# Exploring an antibody Fv against an ABM domain-containing protein

The target is an ABM domain-containing protein from the Terrabacteria group.

Target sequence: MSVVKINAIHVPEGKGPELEQASRPVPTRWTPGFEGFQLLRPVKGDDRYFVVTTWATEEDYRNWRDGKAGEHHGGDRRPVATGADLLEFETVEF

Starting Fv, with VH and VL each numbered sequentially: VH: EVQLVESGGGLVQPGGSLRLSCVASGLTIGPYGMSWVRQAPGKGLEWVSAISGGRDYTYYSDSVKGRFTISRDSSMNTLYLQMDSLRVEDTAVYFCARNNAQELFILLLFENGLAYWGQGTLVTVSS VL: QSVVTQPPSVSAAPGQKVTISCSGGSFNIGNFSVSWYQQLPGTAPKLLIYDNNIRRSGIPDRFSGSKSGTSATLDITGLQTGDEADYYCGTADIFDRRLVFGGGTKLTVL

Structure prediction before any mutation:
Amino acid sequence: MSVVKINAIHVPEGKGPELEQASRPVPTRWTPGFEGFQLLRPVKGDDRYFVVTTWATEEDYRNWRDGKAGEHHGGDRRPVATGADLLEFETVEF
Amino acid sequence: EVQLVESGGGLVQPGGSLRLSCVASGLTIGPYGMSWVRQAPGKGLEWVSAISGGRDYTYYSDSVKGRFTISRDSSMNTLYLQMDSLRVEDTAVYFCARNNAQELFILLLFENGLAYWGQGTLVTVSS
Amino acid sequence: QSVVTQPPSVSAAPGQKVTISCSGGSFNIGNFSVSWYQQLPGTAPKLLIYDNNIRRSGIPDRFSGSKSGTSATLDITGLQTGDEADYYCGTADIFDRRLVFGGGTKLTVL
Repeated sequence: MSVVKINAIHVPEGKGPELEQASRPVPTRWTPGFEGFQLLRPVKGDDRYFVVTTWATEEDYRNWRDGKAGEHHGGDRRPVATGADLLEFETVEF
Repeated sequence: EVQLVESGGGLVQPGGSLRLSCVASGLTIGPYGMSWVRQAPGKGLEWVSAISGGRDYTYYSDSVKGRFTISRDSSMNTLYLQMDSLRVEDTAVYFCARNNAQELFILLLFENGLAYWGQGTLVTVSS
Repeated sequence: QSVVTQPPSVSAAPGQKVTISCSGGSFNIGNFSVSWYQQLPGTAPKLLIYDNNIRRSGIPDRFSGSKSGTSATLDITGLQTGDEADYYCGTADIFDRRLVFGGGTKLTVL
């Protein structure tokens, strides 16, 4: 199962295009376990943009978040604390 | 040993130019966002400029825009700050710093935290 | 003048707890992660906390961070004289395309 991380972003009125430009990917093909991203523009129901990233495993996400492949992973037992704005999901396979 | 080492600071007159260098050893800078952060004597930290990893998108604070140019040479593992038209208010210790994580999007360039810092180089702009 | 504000100073005795606040708005702290930096006298800043509340490897657990709404806090318990430093919060202001530091807080251990 893949894991999905969503950052919900409040955008100032009229600043949607700036966020969309700032969400252009940087070449990151060397990021282990990164499976892709989407930027979701609000239409109805919620007025926030959603930055959606998909990862093969939670560990792959944490390794990226913590800045180094392998160098500090084995010794770091801290809980993953999510901010109020990070939504976390798993994909369901049928 | 992981190090970022700044150089190129010194005493310069207003209107002059300096080029700062930041050489990395024990860590790679090319795929990572890098920043210059300055601190005037007795003052707080002020972000100056940043360059994205992978593809060199550049950003500047309003106080330096048009006068300073950030760049890097990934083959030399070196970050630069070309400072032109220097003013007295540019007097500060200049730190280079590397993002904690490789940014996946430009959005993340500023969100990552600055995990590695050099010890700084002093720039004094005075007559 | 920073759009993200911190108290200019805090103080407490050894062994006590201090809380350093970092106050911003919806389009910086409200949207984006907060990091915390320690700057000991005469040294470069050191990253303590990133992603609101994740301690960098090697940082003692008496340092902790949290974020609620447009505010963040750094808590330091069991104060030691070696904790006497300046502390800065940092966050993104992506719509102005910049990194923003708070004004800094001088911690004195009495």

All structures and binding effects here are predictions drawn from computer models of the interface, and none is measured.

## Candidate 1

In the starting design, our first baseline, VH Ala101 rests on target Trp64. VH Ile106 packs against target Ala22 and Val26 and forms backbone hydrogen bonds with Ala22 and Arg24. What verdict would you give VH A101F with I106V?

Very unfavourable: predicted binding falls sharply, and the pair is dropped. The model cannot place the Fv reliably, so there are no new contacts to read. A phenyl ring may not fit where alanine sits, but either substitution could be responsible.

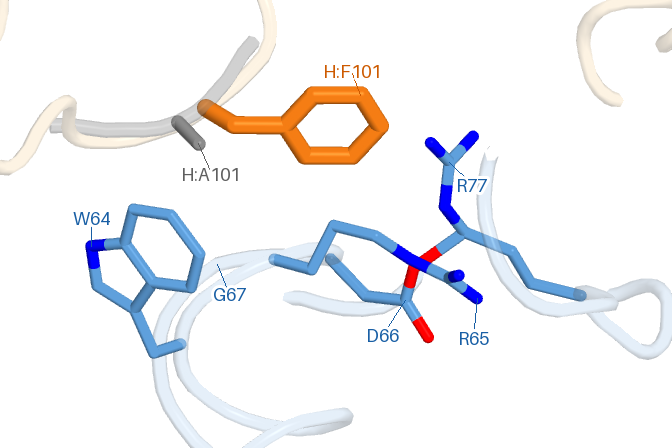
VH A101F near target Trp64 and Arg65, with the old side chain gray, the new one orange and target residues blue. The close-ups each come from a single predicted structure, whose polar contacts are dashed; the text follows the consensus of the predictions, so the two can differ.

## Candidate 2

VL Arg56, in CDR-L2, has no lasting contact with the target. Is predicted binding preserved, improved or reduced following VL R56P?

Preserved, and the baseline stays. Proline makes no lasting contact either, which probably explains why losing the charge and stiffening the backbone matter so little.

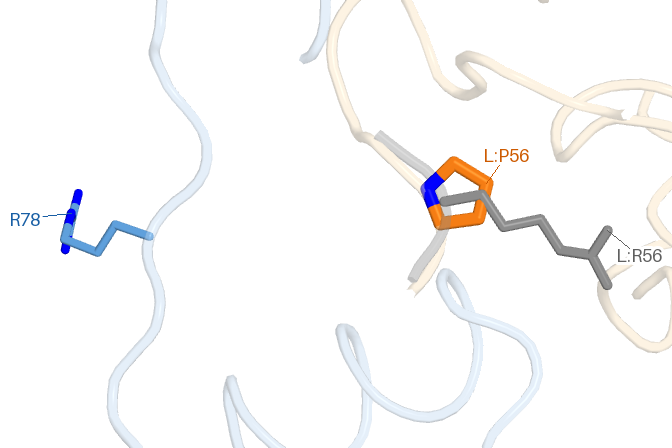
VL R56P near target Arg78.

## Candidate 3

VH Phe105, in CDR-H3, lies against target Ser23, Phe37, Val51 and Thr53. VL Tyr50, a framework residue, packs on target Arg65 and Asp66 and hydrogen-bonds to the latter. Does VH F105W with VL Y50R impair binding?

Yes, predicted binding is impaired, so neither is kept. Tryptophan touches the same four residues as phenylalanine. Arginine forms a salt bridge with target Asp66 but brings its positive charge close to Arg65, and several other VL contacts disappear. Repulsion or the larger ring could account for the loss.

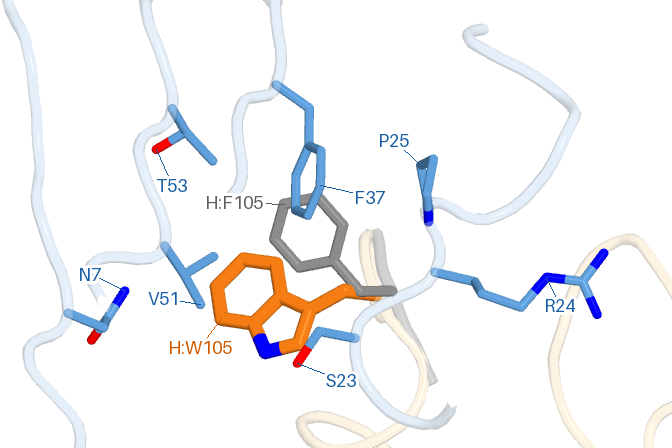
VH F105W among target Ser23, Phe37, Val51 and Thr53.

## Candidate 4

VH Gly54, in CDR-H2, makes no regular target contact, while VL Tyr50 engages target Arg65 and Asp66. How would you judge VH G54F with VL Y50T?

Unfavourable; predicted binding goes down and the baseline stands. Phenylalanine reaches target Val26 and Pro27, but VH Ile106 loses its packing on Val26, and threonine replaces none of the tyrosine's contacts. Both replacements of Tyr50 accompany a decline, suggesting that its ring and hydroxyl are useful, though neither is tested alone.

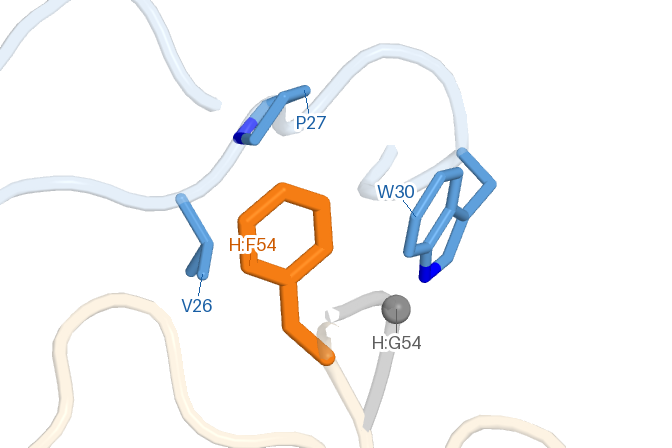
VH G54F beside target Val26, Pro27 and Trp30.

## Candidate 5

VH Tyr116 hydrogen-bonds to target Lys68, and VL Asn52 only grazes target Gly83. Do VH Y116L and VL N52Q preserve, improve or reduce binding?

Predicted binding is preserved, and neither is adopted. The leucine just brushes target Glu71 and the glutamine Ala84. VH Ile106 loses its backbone bonds, while other VH residues gain packing on target Trp30 and Leu19. These shifts may offset one another, and the bond to Lys68 appears dispensable.

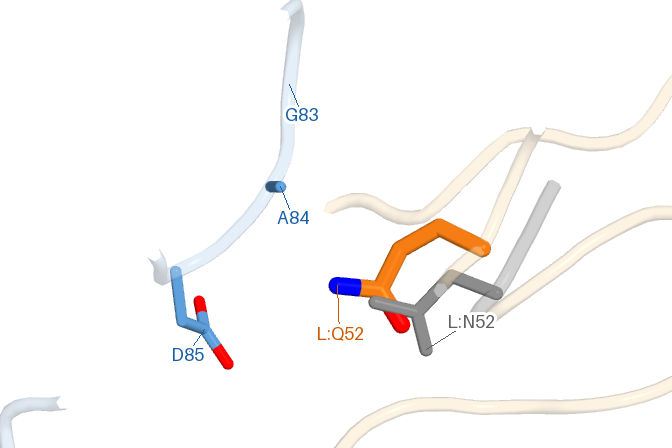
VL N52Q near target Gly83, Ala84 and Asp85.

## Candidate 6

VL Arg55, in CDR-L2, has no persistent partner on the target. Does reversing its charge with VL R55D impair binding?

No, predicted binding is left about intact, and the baseline is retained. The Fv shifts: the aspartate's backbone bonds to that of target Arg77, and VL Asp51 forms a salt bridge with target Arg78. Meanwhile CDR-H3 loses its hold on target Ala22, so one set of contacts seems to be traded for another.

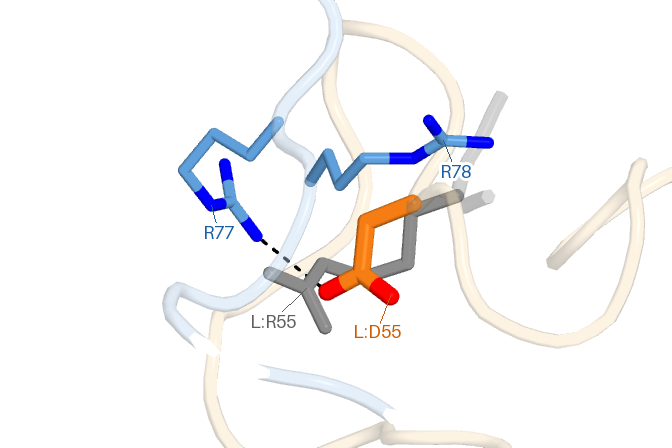
VL R55D near target Arg77 and Arg78.

## Candidate 7

VL Asn31, in CDR-L1, packs on target Ile9 and His10 and hydrogen-bonds to the His10 backbone. VL Asn53 has no regular contact. What is your verdict on VL N31F with N53H?

Unfavourable; binding is predicted to fall, and both are discarded. Phenylalanine packs on target Ile9 and Leu19, while histidine touches target Ala81 and Thr82 and bonds to the Ala81 backbone. A phenyl ring cannot supply the hydrogen bond to His10, and VH Ile106 also loses target Ala22. Those losses may outweigh the added packing.

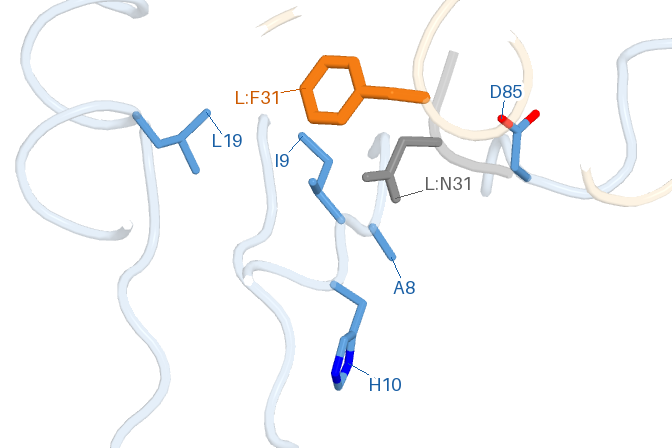
VL N31F near target Ile9, His10 and Leu19.

## Candidate 8

In CDR-H3, VH Gln102 has a backbone hydrogen bond with target Trp64, and VH Glu103 skims target Val26 and Thr28. Is binding preserved, improved or reduced following VH Q102E and E103Q?

Improved, by prediction, and the pair enters the baseline. Glu102 keeps the Trp64 bond and adds one to target Thr31, while Gln103 packs on target Val26, although VH Ile106 loses its backbone bond to Ala22. Moving the charge by one position plausibly gives the carboxylate a hydrogen-bond partner and leaves a neutral side chain against the nonpolar valine. The two contributions cannot be separated.

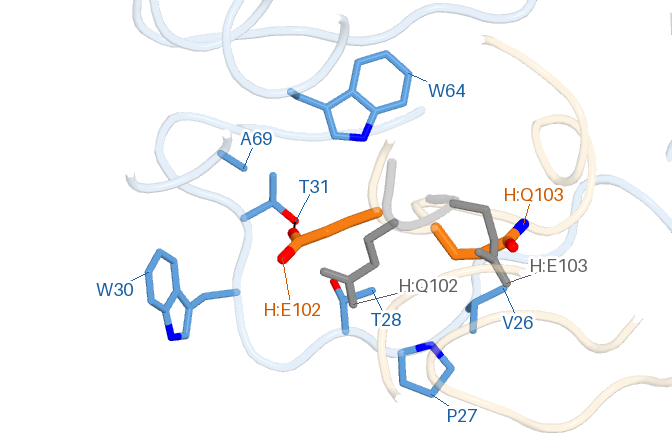
VH Q102E and E103Q near target Val26, Thr31 and Trp64.

## Candidate 9

In this baseline, VH Gly53 lightly touches target Val26, and VH Asn100 lightly touches target Arg65, Asp66 and Gly67. Does VH G53D with N100D impair binding?

Yes, predicted binding is severely impaired, and the pair is rejected. No dependable structure of the complex emerges. One new carboxylate would sit near a nonpolar valine and the other near target Asp66, so either could be the cause.

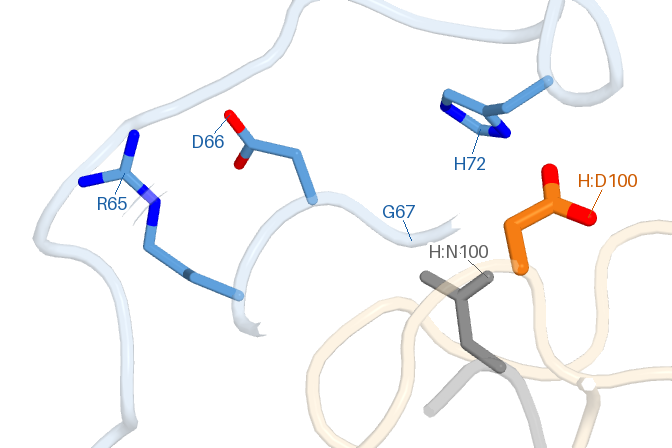
VH N100D near target Arg65, Asp66 and Gly67.

## Candidate 10

VH Ile106 now packs on target Ala22, and VH Leu108 has no consistent contact. What verdict would you give VH I106V with L108P?

Neutral; predicted binding is flat and the baseline is unchanged. Valine packs on target Ala22 and Ser23 and makes a backbone bond with Arg24, while proline stays out of contact. A smaller branched side chain seems sufficient at 106. This points toward A101F as the problem in candidate 1, though the baseline differs.

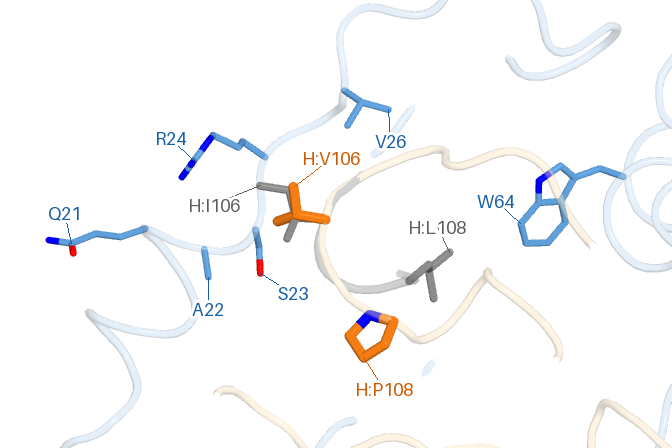
VH I106V and L108P near target Ala22, Ser23, Arg24 and Trp64.

## Candidate 11

VH Gln103 packs on target Val26. VH Leu104 bonds to the Val26 backbone and nestles among target Thr31, Phe34, Trp55 and Trp64. Is binding preserved, improved or reduced by VH Q103I with L104Y?

Reduced in the model, so neither carries forward. Isoleucine hardly reaches target Val26. Tyrosine keeps the backbone bond, adds packing on target Thr28 and hydrogen-bonds to Thr31, but loses Trp55. Leucine may fit this aromatic pocket better than a longer, polar-tipped ring, though the lost packing at 103 could also matter.

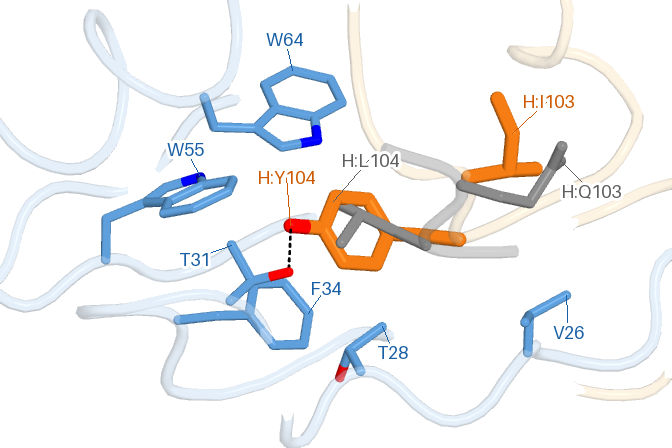
VH L104Y and Q103I among target Val26, Thr31, Phe34, Trp55 and Trp64.

## Candidate 12

VH Phe105 currently contacts target Pro25, Phe37, Val51 and Thr53, and VL Asn31 holds target Ile9 and His10. Does VH F105L with VL N31Q impair binding?

Yes, the prediction is for weaker binding, and the baseline remains. Leucine retains only target Pro25 and Phe37. Glutamine keeps the His10 packing and hydrogen bond but loses Ile9. Each covers less of the target than the residue it replaces, so both may contribute.

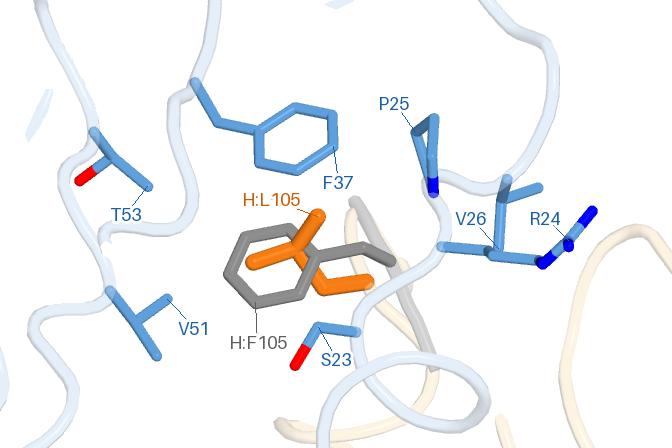
VH F105L near target Pro25, Phe37, Val51 and Thr53.

## Candidate 13

VH Asn100 bonds to the backbone of target Arg65 in the starting design, but in the baseline it merely brushes Arg65, Asp66 and Gly67. How would you judge VH N100L?

Favourable; predicted binding goes up, and Leu100 joins the baseline. It packs on target Asp66 and Gly67. An amide without a firm partner probably gains little from leaving water, whereas a similarly sized nonpolar group can rest against this surface at less cost. That also fits the poor result with aspartate here in candidate 9.

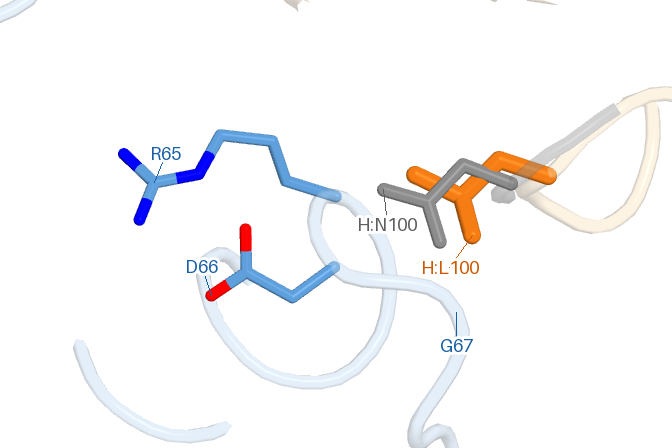
VH N100L beside target Arg65, Asp66 and Gly67.

## Candidate 14

VH Leu107, in CDR-H3, forms a backbone hydrogen bond with target Ala22. Is binding preserved, improved or reduced following VH L107E?

Greatly reduced, according to the model, which finds no convincing way to dock the Fv. The substitution is dropped. In some earlier models the leucine touches target Leu19 or Val51, so glutamate probably forces a charge into nonpolar surroundings.

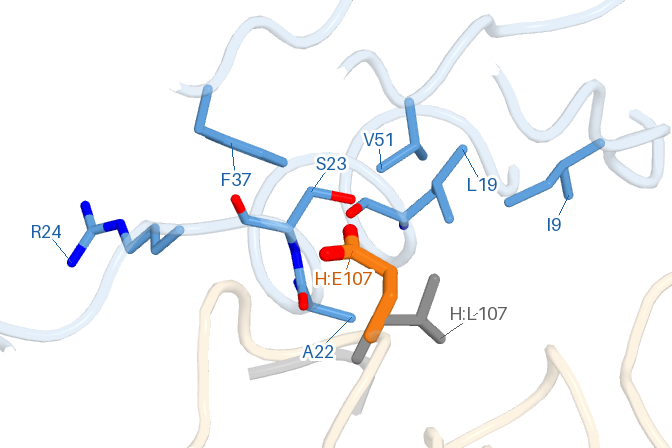
VH L107E laid onto the baseline's pose, near target Leu19, Ala22, Phe37 and Val51.

## Candidate 15

VH Gly54 sits just within reach of target Pro27. Does VH G54V impair binding?

Yes, predicted binding is impaired, and glycine stays. Valine packs on target Val26, but VH Gln103 loses its own packing there, and VH Leu104 and Ile106 lose their backbone bonds to target Val26 and Arg24. As with phenylalanine in candidate 4, a side chain here seems to compete with CDR-H3 for Val26.

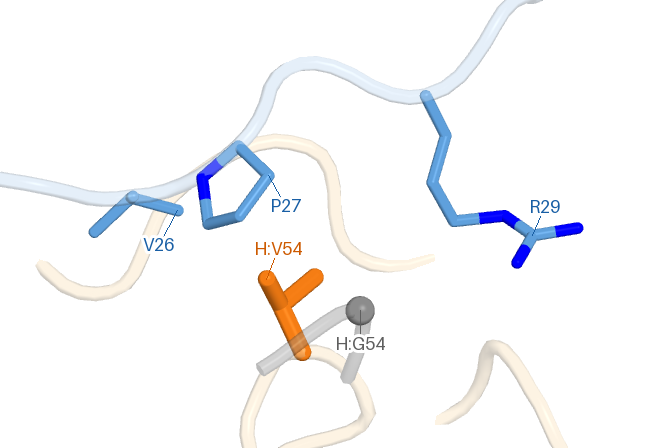
VH G54V beside target Val26 and Pro27.

## Candidate 16

VH Asn112, in CDR-H3, has no stable contact with the target. What verdict would you give VH N112R?

Neutral; predicted binding is level, and the baseline is kept. Arginine packs on target Trp64, and VH Phe105 regains target Ser23. The contacts do not explain why these additions bring no clear benefit.

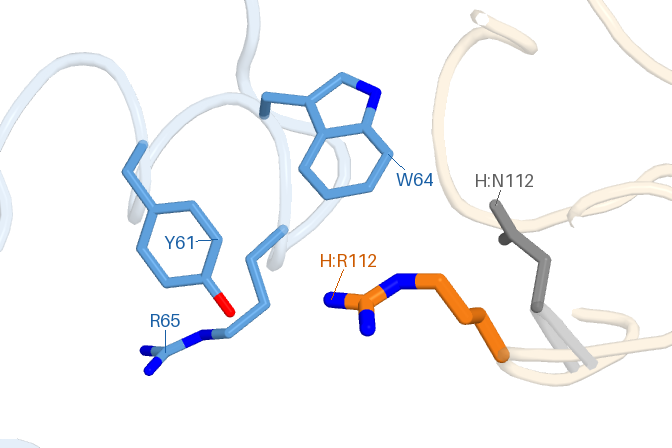
VH N112R near target Tyr61, Trp64 and Arg65.

## Candidate 17

VH Leu107 has its backbone bond to target Ala22, and VL Gly30, in CDR-L1, grazes target Asp85. Is binding preserved, improved or reduced with VH L107P and VL G30Y?

Reduced, by prediction, so both are set aside. Tyrosine packs on target His10, but proline only skims target Ala22 and Ser23, and VH Leu108 loses target Trp64. Proline has no backbone NH to donate, which likely explains the missing Ala22 bond. The tyrosine may share responsibility for the decline.

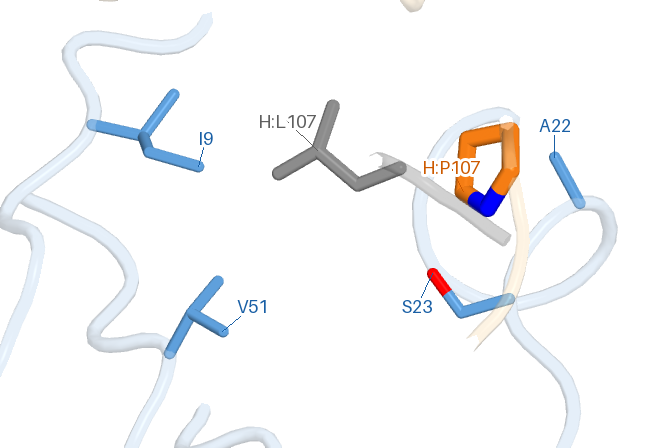
VH L107P near target Ala22, Ser23 and Val51.

## The resulting design

The best design is candidate 13, carrying VH N100L, Q102E and E103Q. Its predicted binding is far better than that of the starting Fv, and its modelled interface is moderately confident.

Final sequence: VH: EVQLVESGGGLVQPGGSLRLSCVASGLTIGPYGMSWVRQAPGKGLEWVSAISGGRDYTYYSDSVKGRFTISRDSSMNTLYLQMDSLRVEDTAVYFCARNLAEQLFILLLFENGLAYWGQGTLVTVSS VL: QSVVTQPPSVSAAPGQKVTISCSGGSFNIGNFSVSWYQQLPGTAPKLLIYDNNIRRSGIPDRFSGSKSGTSATLDITGLQTGDEADYYCGTADIFDRRLVFGGGTKLTVL

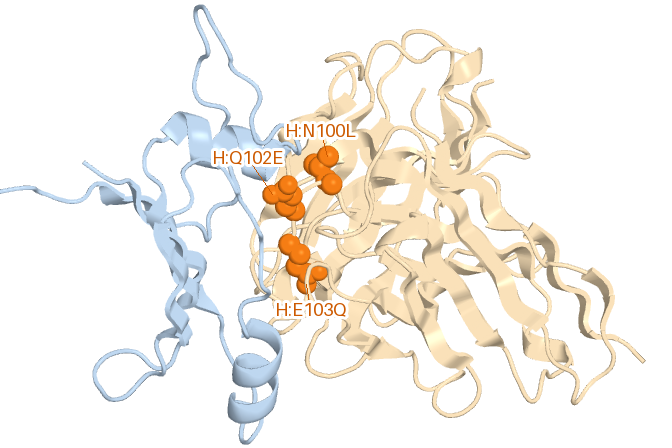
The whole final complex, with the target pale blue, the Fv pale orange and the side chains that differ from the start as orange spheres.

## What does this target want from a binder?

The predictions favour a CDR-H3 that pairs its backbone with target Ala22, Arg24 and Val26 while presenting well-fitted nonpolar side chains. These are leucine at VH 104 among target Phe34, Trp55 and Trp64, phenylalanine at VH 105 against target Phe37 and Val51, isoleucine or valine at VH 106, and leucine at VH 107. Earlier in the loop, they favour leucine at VH 100, a small alanine at 101, and glutamate at 102 (bonded to target Thr31) together with neutral glutamine at 103.

On VL, the favoured design keeps Asn31 bonded to the target His10 backbone and Tyr50 bonded to target Asp66. VL Phe27, Phe32 and Phe95 cover the target's surface from Ile9 to Leu19, and VL Lys67 pairs with target Asp85.

The clearest things to avoid, each tested alone, are a negative charge at VH 107 and added bulk at VH 54. Paired substitutions also caution against acids at VH 53 and 100, large rings at VH 101 and 104, resizing VH Phe105, proline at VH 107, and replacing VL Asn31 or Tyr50. Additional contacts often bring no predicted gain, particularly when existing ones are lost in exchange.